Our starting design was a helical minibinder of 64 residues, set against shikimate kinase from Gammaproteobacteria.

The target: MSNTSKHHTESQDAAGFNIALIGMPGAGKSSIGRALAAGCGATFIDTDHLIESRHKASLQQLLQQYGYAALREWEEQEIFALNVEAGKPCIIATGGSAVYSDGAMRKLRDITTLVYLHISPATMIARVQAGDEHQRGLARPENQSLEQLYAEREPLYRAAATQIIHCDDMDVQAITSKLLNEISKPAAK

The starting binder: MTNSDYSRELFEFLSLEELRAYREKAVEQLERVERNLGDPSNRRMAAEFREIIADADREIAALQ

Here is the predicted structure of the unmutated complex.
């Protein structure tokens, strides 16, 4: 019986295989991350779920009870605690506020290809108002408008990322296929 | 879909105060990426932020 889970010889592709997703609320980080992980056989990690599991409550409950600053700190801690193993590809979806930690962004760039899933302000507002992504990506100061949030975070996502994918005109399947194609390519500079 | 197209859409959404804040963040990030232009990703990023800042400055001037 071989012990393949711990050996590096099977694929040097594994180190370039990990992807982390950043972007505005409504960008589709969780849905795209799940689809991508399924498509390439990777483990899916969602830092929002790590926080919820550790604290035994929804992000909405935690935001209301402990406030925005606590959620930012907890997400930073979850990212610092991440370990990726060679040969076990991993897709990581982050919360919208992770970008405020330079240390977290440096770590993600060190262990993944860090992808900014870009959407326009109009798309963000429409998706946040319509649904489920609201809870997962909307950690922000109580009085901050969505426009203010966008203005504050967009340059940070853009600067942090290795790659930007413009998602406004693409559905989840199209974005997933594009990303799968990118991780299948030989490393070129 | 160029960076100019995305910037224009964003700037139409932002108040003058928000646009100034956006521009200020973009400058901060440009300074950061310019500290290591040996990285090709940073060279592309620096060019992108310069374009964004120039576009923001034109819009700010038009709104004042």
């Amino acid at each position: 019986m071989s012990n393949t889970s711990k050996h590096h010889t099977e694929s040097q592709d594994a180190a370039g295989f990990n992807i982390a997703l950043i972007g505005m609320p409504g960008a589709g980080k969780s849905s795209i991350g799940r689809a991508l992980a399924a498509g390439c056989g990777a483990t899916f990690i969602d830092t929002d779920h790590l926080i919820e599991s550790r604290h035994k409550a929804s992000l909405q409950q935690l935001l209301q009870q402990y406030g925005y600053a606590a959620l930012r700190e907890w997400e930073e801690q979850e990212i610092f605690a991440l370990n990726v193993e060679a040969g076990k590809p991993c897709i990581i979806a982050t919360g919208g506020s992770a970008v405020y930690s330079d240390g977290a962004m440096r770590k993600l760039r060190d262990i993944t290809t860090l992808v900014y899933l870009h959407i326009s302000p109009a798309t963000m507002i429409a998706r946040v108002q319509a649904g489920d992504e609201h809870q997962r990506g909307l950690a922000r100061p109580e009085n901050q408008s969505l426009e203010q949030l966008y203005a504050e975070r967009e340059p940070l996502y853009r600067a942090a990322a290795t790659q930007i994918i413009h998602c406004d005109d693409m559905d989840v399947q199209a974005i997933t296929s594009k990303l799968l194609n990118e991780i299948s390519k030989p490393a070129a500079k | 879909m160029t960076n100019s197209d995305y910037s224009r859409e964003l700037f139409e959404f932002l108040s003058l105060e928000e646009l100034r804040a956006y521009r200020e963040k973009a400058v901060e990030q440009l300074e950061r990426v310019e500290r290591n232009l040996g990285d090709p990703s940073n060279r592309r990023m620096a060019a992108e932020f310069r374009e964004i800042i120039a576009d923001a400055d034109r819009e700010i001037a038009a709104l004042q």

The binder's first helix lay against target residues H118, H166, P121 and Y150. Its second ran across the target helix bearing A151, P155 and A159, and its third gathered around the target's R158. Every structure and outcome here was computed from a model of the interface, and none was measured.

## Trial 1: Y6S

We begin in the binder's first helix, where Y6 packed against the target's H118 and H166. With Y6S, the modelled interface deteriorated. Serine made no steady contact, probably because it is too short to reach the histidines.

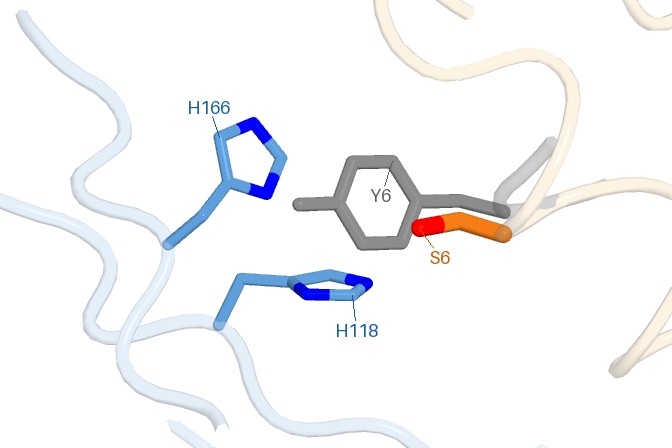
Y6S beside target H118 and H166, with the old side chain in gray, the new one in orange and target residues in blue. Each close-up shows one of several predicted models, with close polar atoms joined by dashes; a bond that most other predictions lack is treated as absent in the text.

## Trial 2: Y6Q

Y6Q replaced the same histidine-packing tyrosine with glutamine. It scored about level with the start, and we kept tyrosine. Glutamine gave up the packing but hydrogen-bonded to the target's H166, suggesting that a polar side chain with enough reach can stand in for the ring.

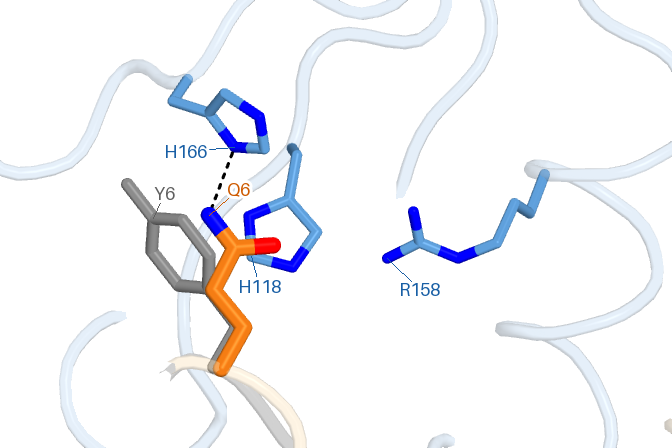
Y6Q with target H118, R158 and H166.

## Trial 3: S7N

Next door, the binder's S7 had no steady contact with the target. S7N was predicted to impair binding severely. The model could no longer place the binder with confidence, and the contacts do not explain why.

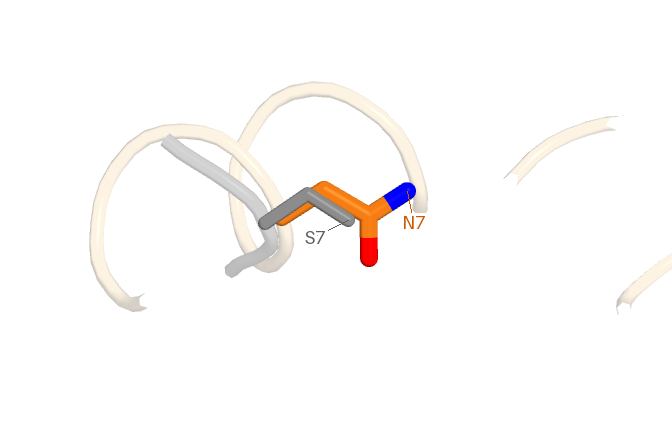
S7N, with no target residue close enough to be drawn.

## Trial 4: Y22E

Y22E changed a second-helix tyrosine that packed on the target's A151 and P155 and hydrogen-bonded to E154. It came out far behind in the prediction, with no reliable pose. Glutamate would remove the broad ring and bring a negative charge near E154, and either could be responsible.

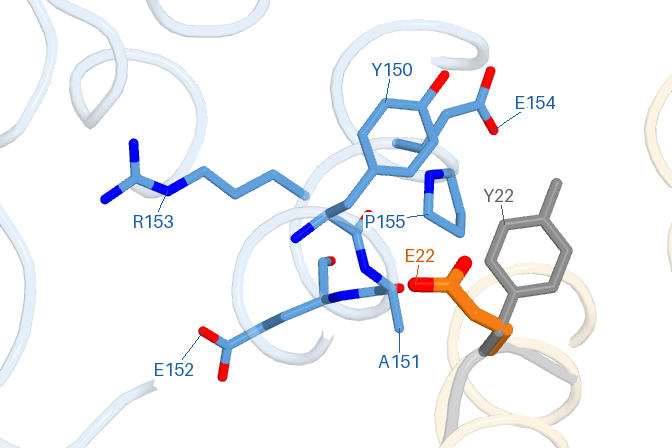
Y22E laid onto the earlier design's pose, with target Y150, A151, E152, R153, E154 and P155.

## Trial 5: I52V

In the third helix, I52 rested against the target's R158. The mutation I52V scored far below the starting design. Valine lost that contact, and the salt bridge from the binder's E48 to R158 went too. Shortening the side chain may have loosened this whole patch, since Y6Q had lost the I52 contact without a net cost.

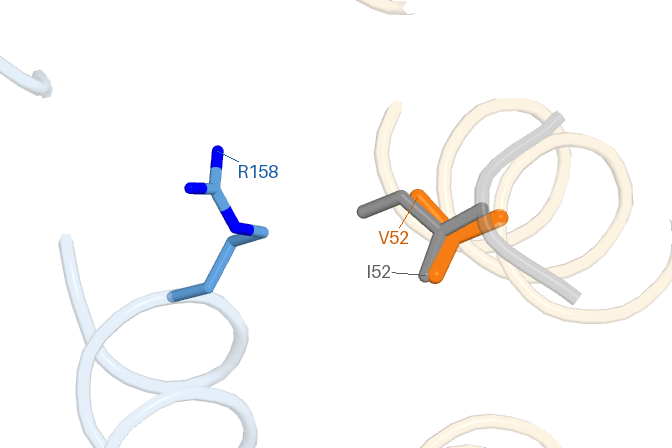
I52V with target R158.

## Trial 6: K25L

The binder's K25, in the second helix, packed on the target's P155. K25L was expected to reduce affinity sharply. Leucine still touched P155 and also reached the target's E152, so packing offers little explanation. A positive charge may simply suit this acidic neighbourhood better.

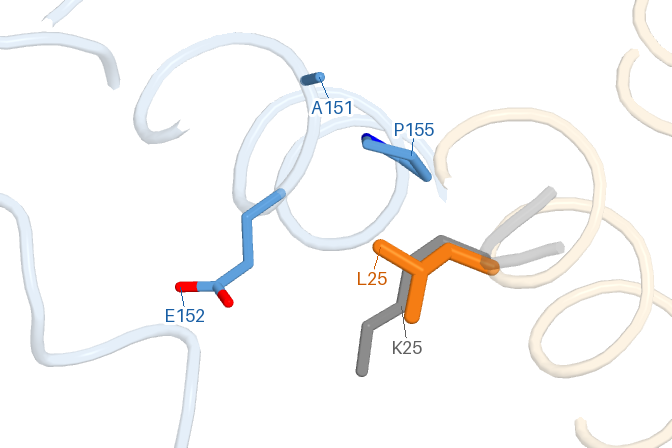
K25L with target A151, E152 and P155.

## Trial 7: L10F

L10F put an aromatic ring in the first helix, where leucine lay against the target's P121 and Y150. The modelled interface deteriorated. Phenylalanine kept the same partners, while the binder's M45 lost touch with the target's R158. Perhaps the extra bulk nudged the binder out of its fit.

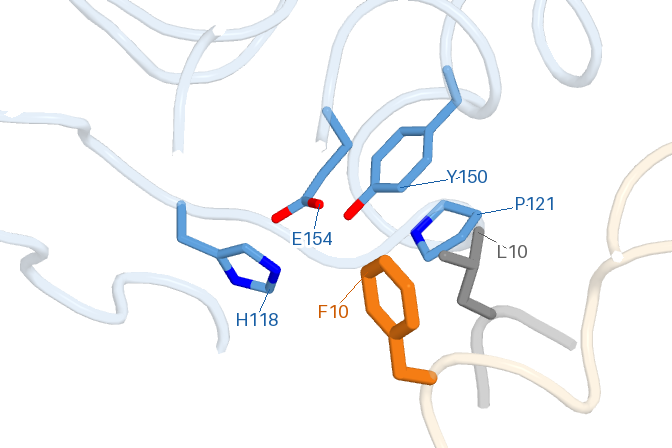
L10F with target H118, P121, Y150 and E154.

## Trial 8: F13E

A turn further along, F13 packed on the target's P121, A122 and I125. F13E came out ahead in the prediction and became the best design so far. Glutamate still touched P121 and added a hydrogen bond to the backbone of A122. Backbone NH groups near the start of a helix often welcome a carboxylate, which may explain the gain despite the lost packing.

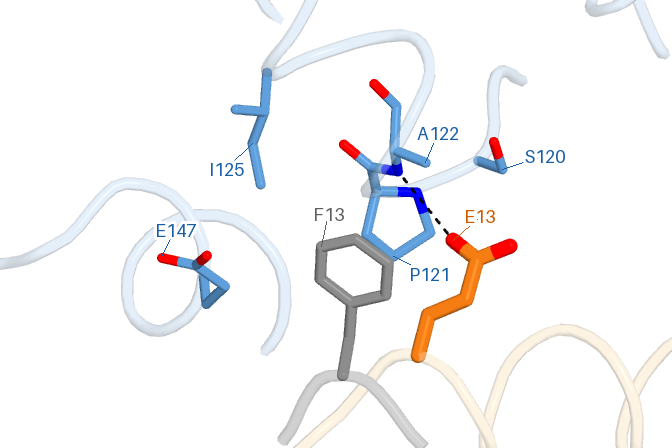
F13E with target S120, P121, A122, I125 and E147.

## Trial 9: E48W

With E13 carried forward, we came to E48W in the third helix. The glutamate packed against the target's R158 and formed a salt bridge with it. The mutation scored far below the best design so far, leaving the binder's placement uncertain. Tryptophan cannot supply that charge pairing, and its bulk may also have been hard to accommodate.

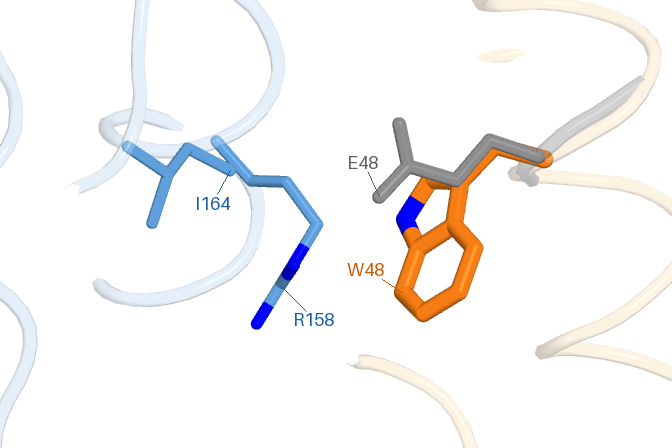
E48W laid onto the earlier design's pose, with target R158 and I164.

## Trial 10: E18K

E18K reversed the charge of a second-helix glutamate that touched the target's E147, acid against acid. It was predicted to impair binding greatly, and no dependable pose emerged. Charge pairing alone would have favored lysine, so the contacts leave this result unexplained.

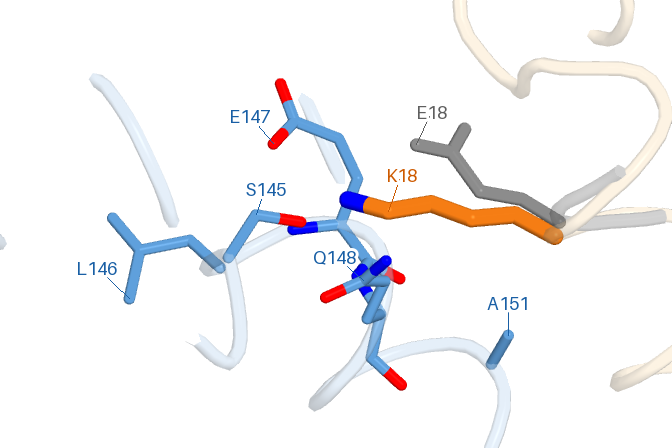
E18K laid onto the earlier design's pose, with target S145, L146, E147, Q148 and A151.

## Trial 11: K25V

The binder's K25 now packed on the target's E152 as well as P155. With K25V, the modelled interface deteriorated badly. Valine kept both partners, though the binder's E13 lost its hydrogen bond to A122. Like leucine, valine preserved packing but removed the charge, which points toward lysine's amino group as the useful feature.

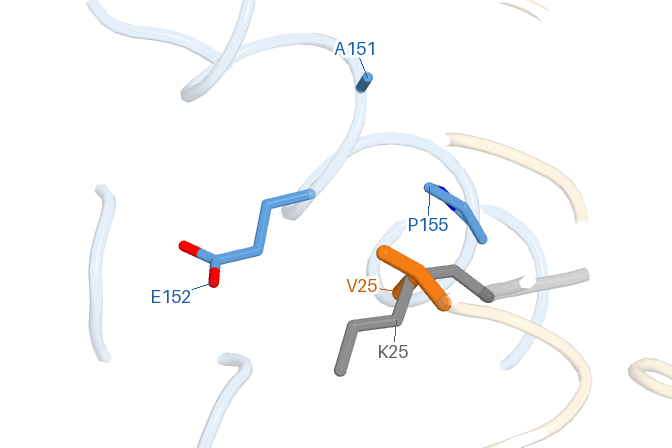
K25V with target A151, E152 and P155.

## Trial 12: Q29H

Further along the second helix, Q29 lay on the target's P155, L156 and A159. Q29H was expected to enhance affinity, and we carried it forward alongside E13. Histidine packed on P155 and L156 and hydrogen-bonded to the backbone of E152. The pose shifted: the binder's Y6 gained hydrogen bonds to the target's Y116 and E154, while E13 lost its contacts. The benefit may have come from both the new backbone bond and this resettling.

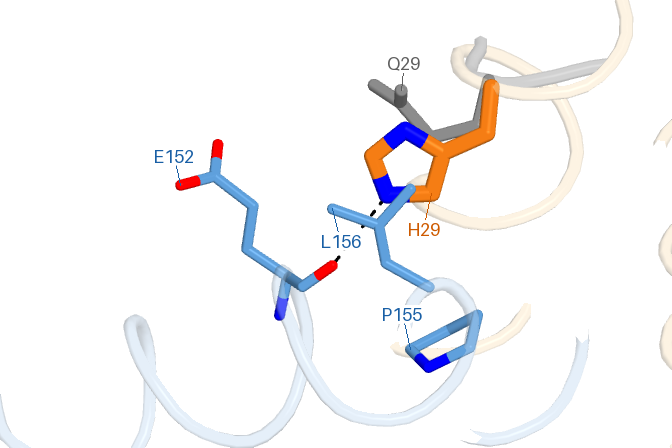
Q29H with the old binder laid onto the new pose, showing target E152, P155 and L156.

## Trial 13: S41F

In the third helix, S41 touched the target's R106 and hydrogen-bonded to R109. With S41F the modelled interface improved, giving a new best design so far that also held E13 and H29. Phenylalanine packed across the target's D102, M105, R106 and R109. Methionine and the long stems of arginines can make a good bed for a ring, which probably outweighed the lost hydrogen bond.

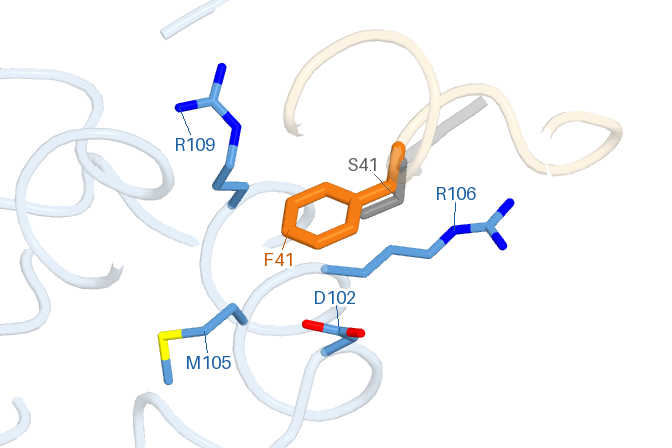
S41F with target D102, M105, R106 and R109.

## Trial 14: L10A

L10A shortened the first-helix leucine, which now packed on the target's Y150 and E154. It came out far behind in the prediction. Alanine only grazed H118 and R158, and the binder's Y6 lost hydrogen bonds to H118 and E154. Together with L10F, this suggests a space that leucine fits better than a larger or smaller side chain.

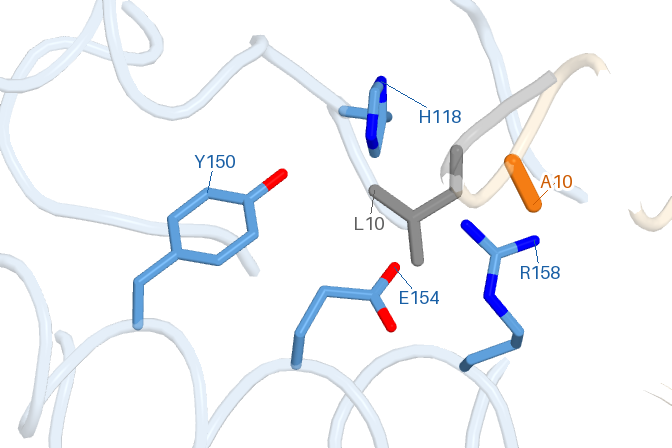
L10A with target H118, Y150, E154 and R158.

## Trial 15: H29L

H29L replaced the histidine that bonded to the target's E152 backbone and lay on P155 and L156. It scored far below the best design so far. Leucine packed on P155, L156 and A159, as glutamine had, but could not make the hydrogen bond. The pose shifted, and the binder's N3 and S7 lost their bonds to the target's R158. Histidine's polar anchor therefore seems to help position the whole binder.

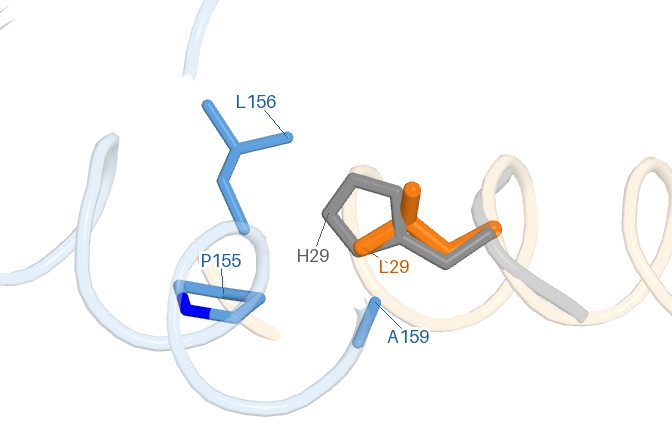
H29L with the old binder laid onto the new pose, showing target P155, L156 and A159.

## What the target wants

The overall best design, from trial 13, carried F13E, Q29H and S41F. It scored far above the start, with a confidently predicted interface.

Its sequence: MTNSDYSRELFEELSLEELRAYREKAVEHLERVERNLGDPFNRRMAAEFREIIADADREIAALQ

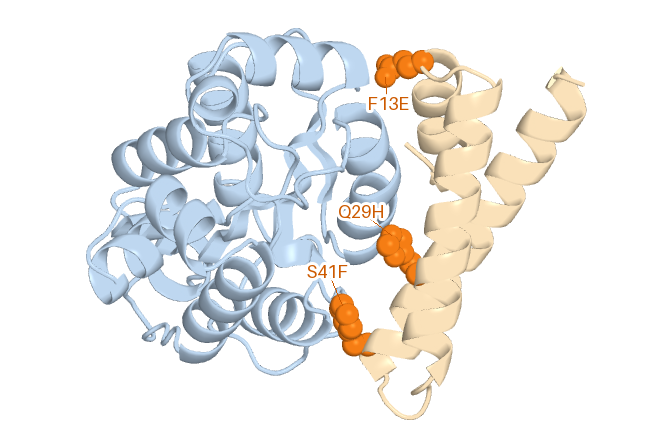
The final complex, with the target in pale blue, the binder in pale orange and side chains that differ from the start as orange spheres.

The predictions favor a binder that covers the target helix from Y150 to A159 with packing side chains backed by polar anchors. On the binder, that means a tyrosine at 22 to pack on P155 and bond to E154 and R158, a lysine at 25 to form a salt bridge with E152, and a histidine at 29 to reach the E152 backbone. F49 and I52 add hydrophobic cover over P155.

On one flank, the models favor leucine at binder position 10 and a side chain with reach at 6, where tyrosine and glutamine fared alike. On the other, they favor phenylalanine at 41, against the target's M105 and nearby arginines. Glutamate was preferred at 13, although it had no steady contact in the final pose.

The predictions argue against shrinking binder positions 6, 10 or 52, enlarging 10, placing an acid at 22 or tryptophan at 48, and using purely hydrophobic side chains at 25 or 29. They also favor leaving S7 and E18 alone, though the contacts gave no clear reason.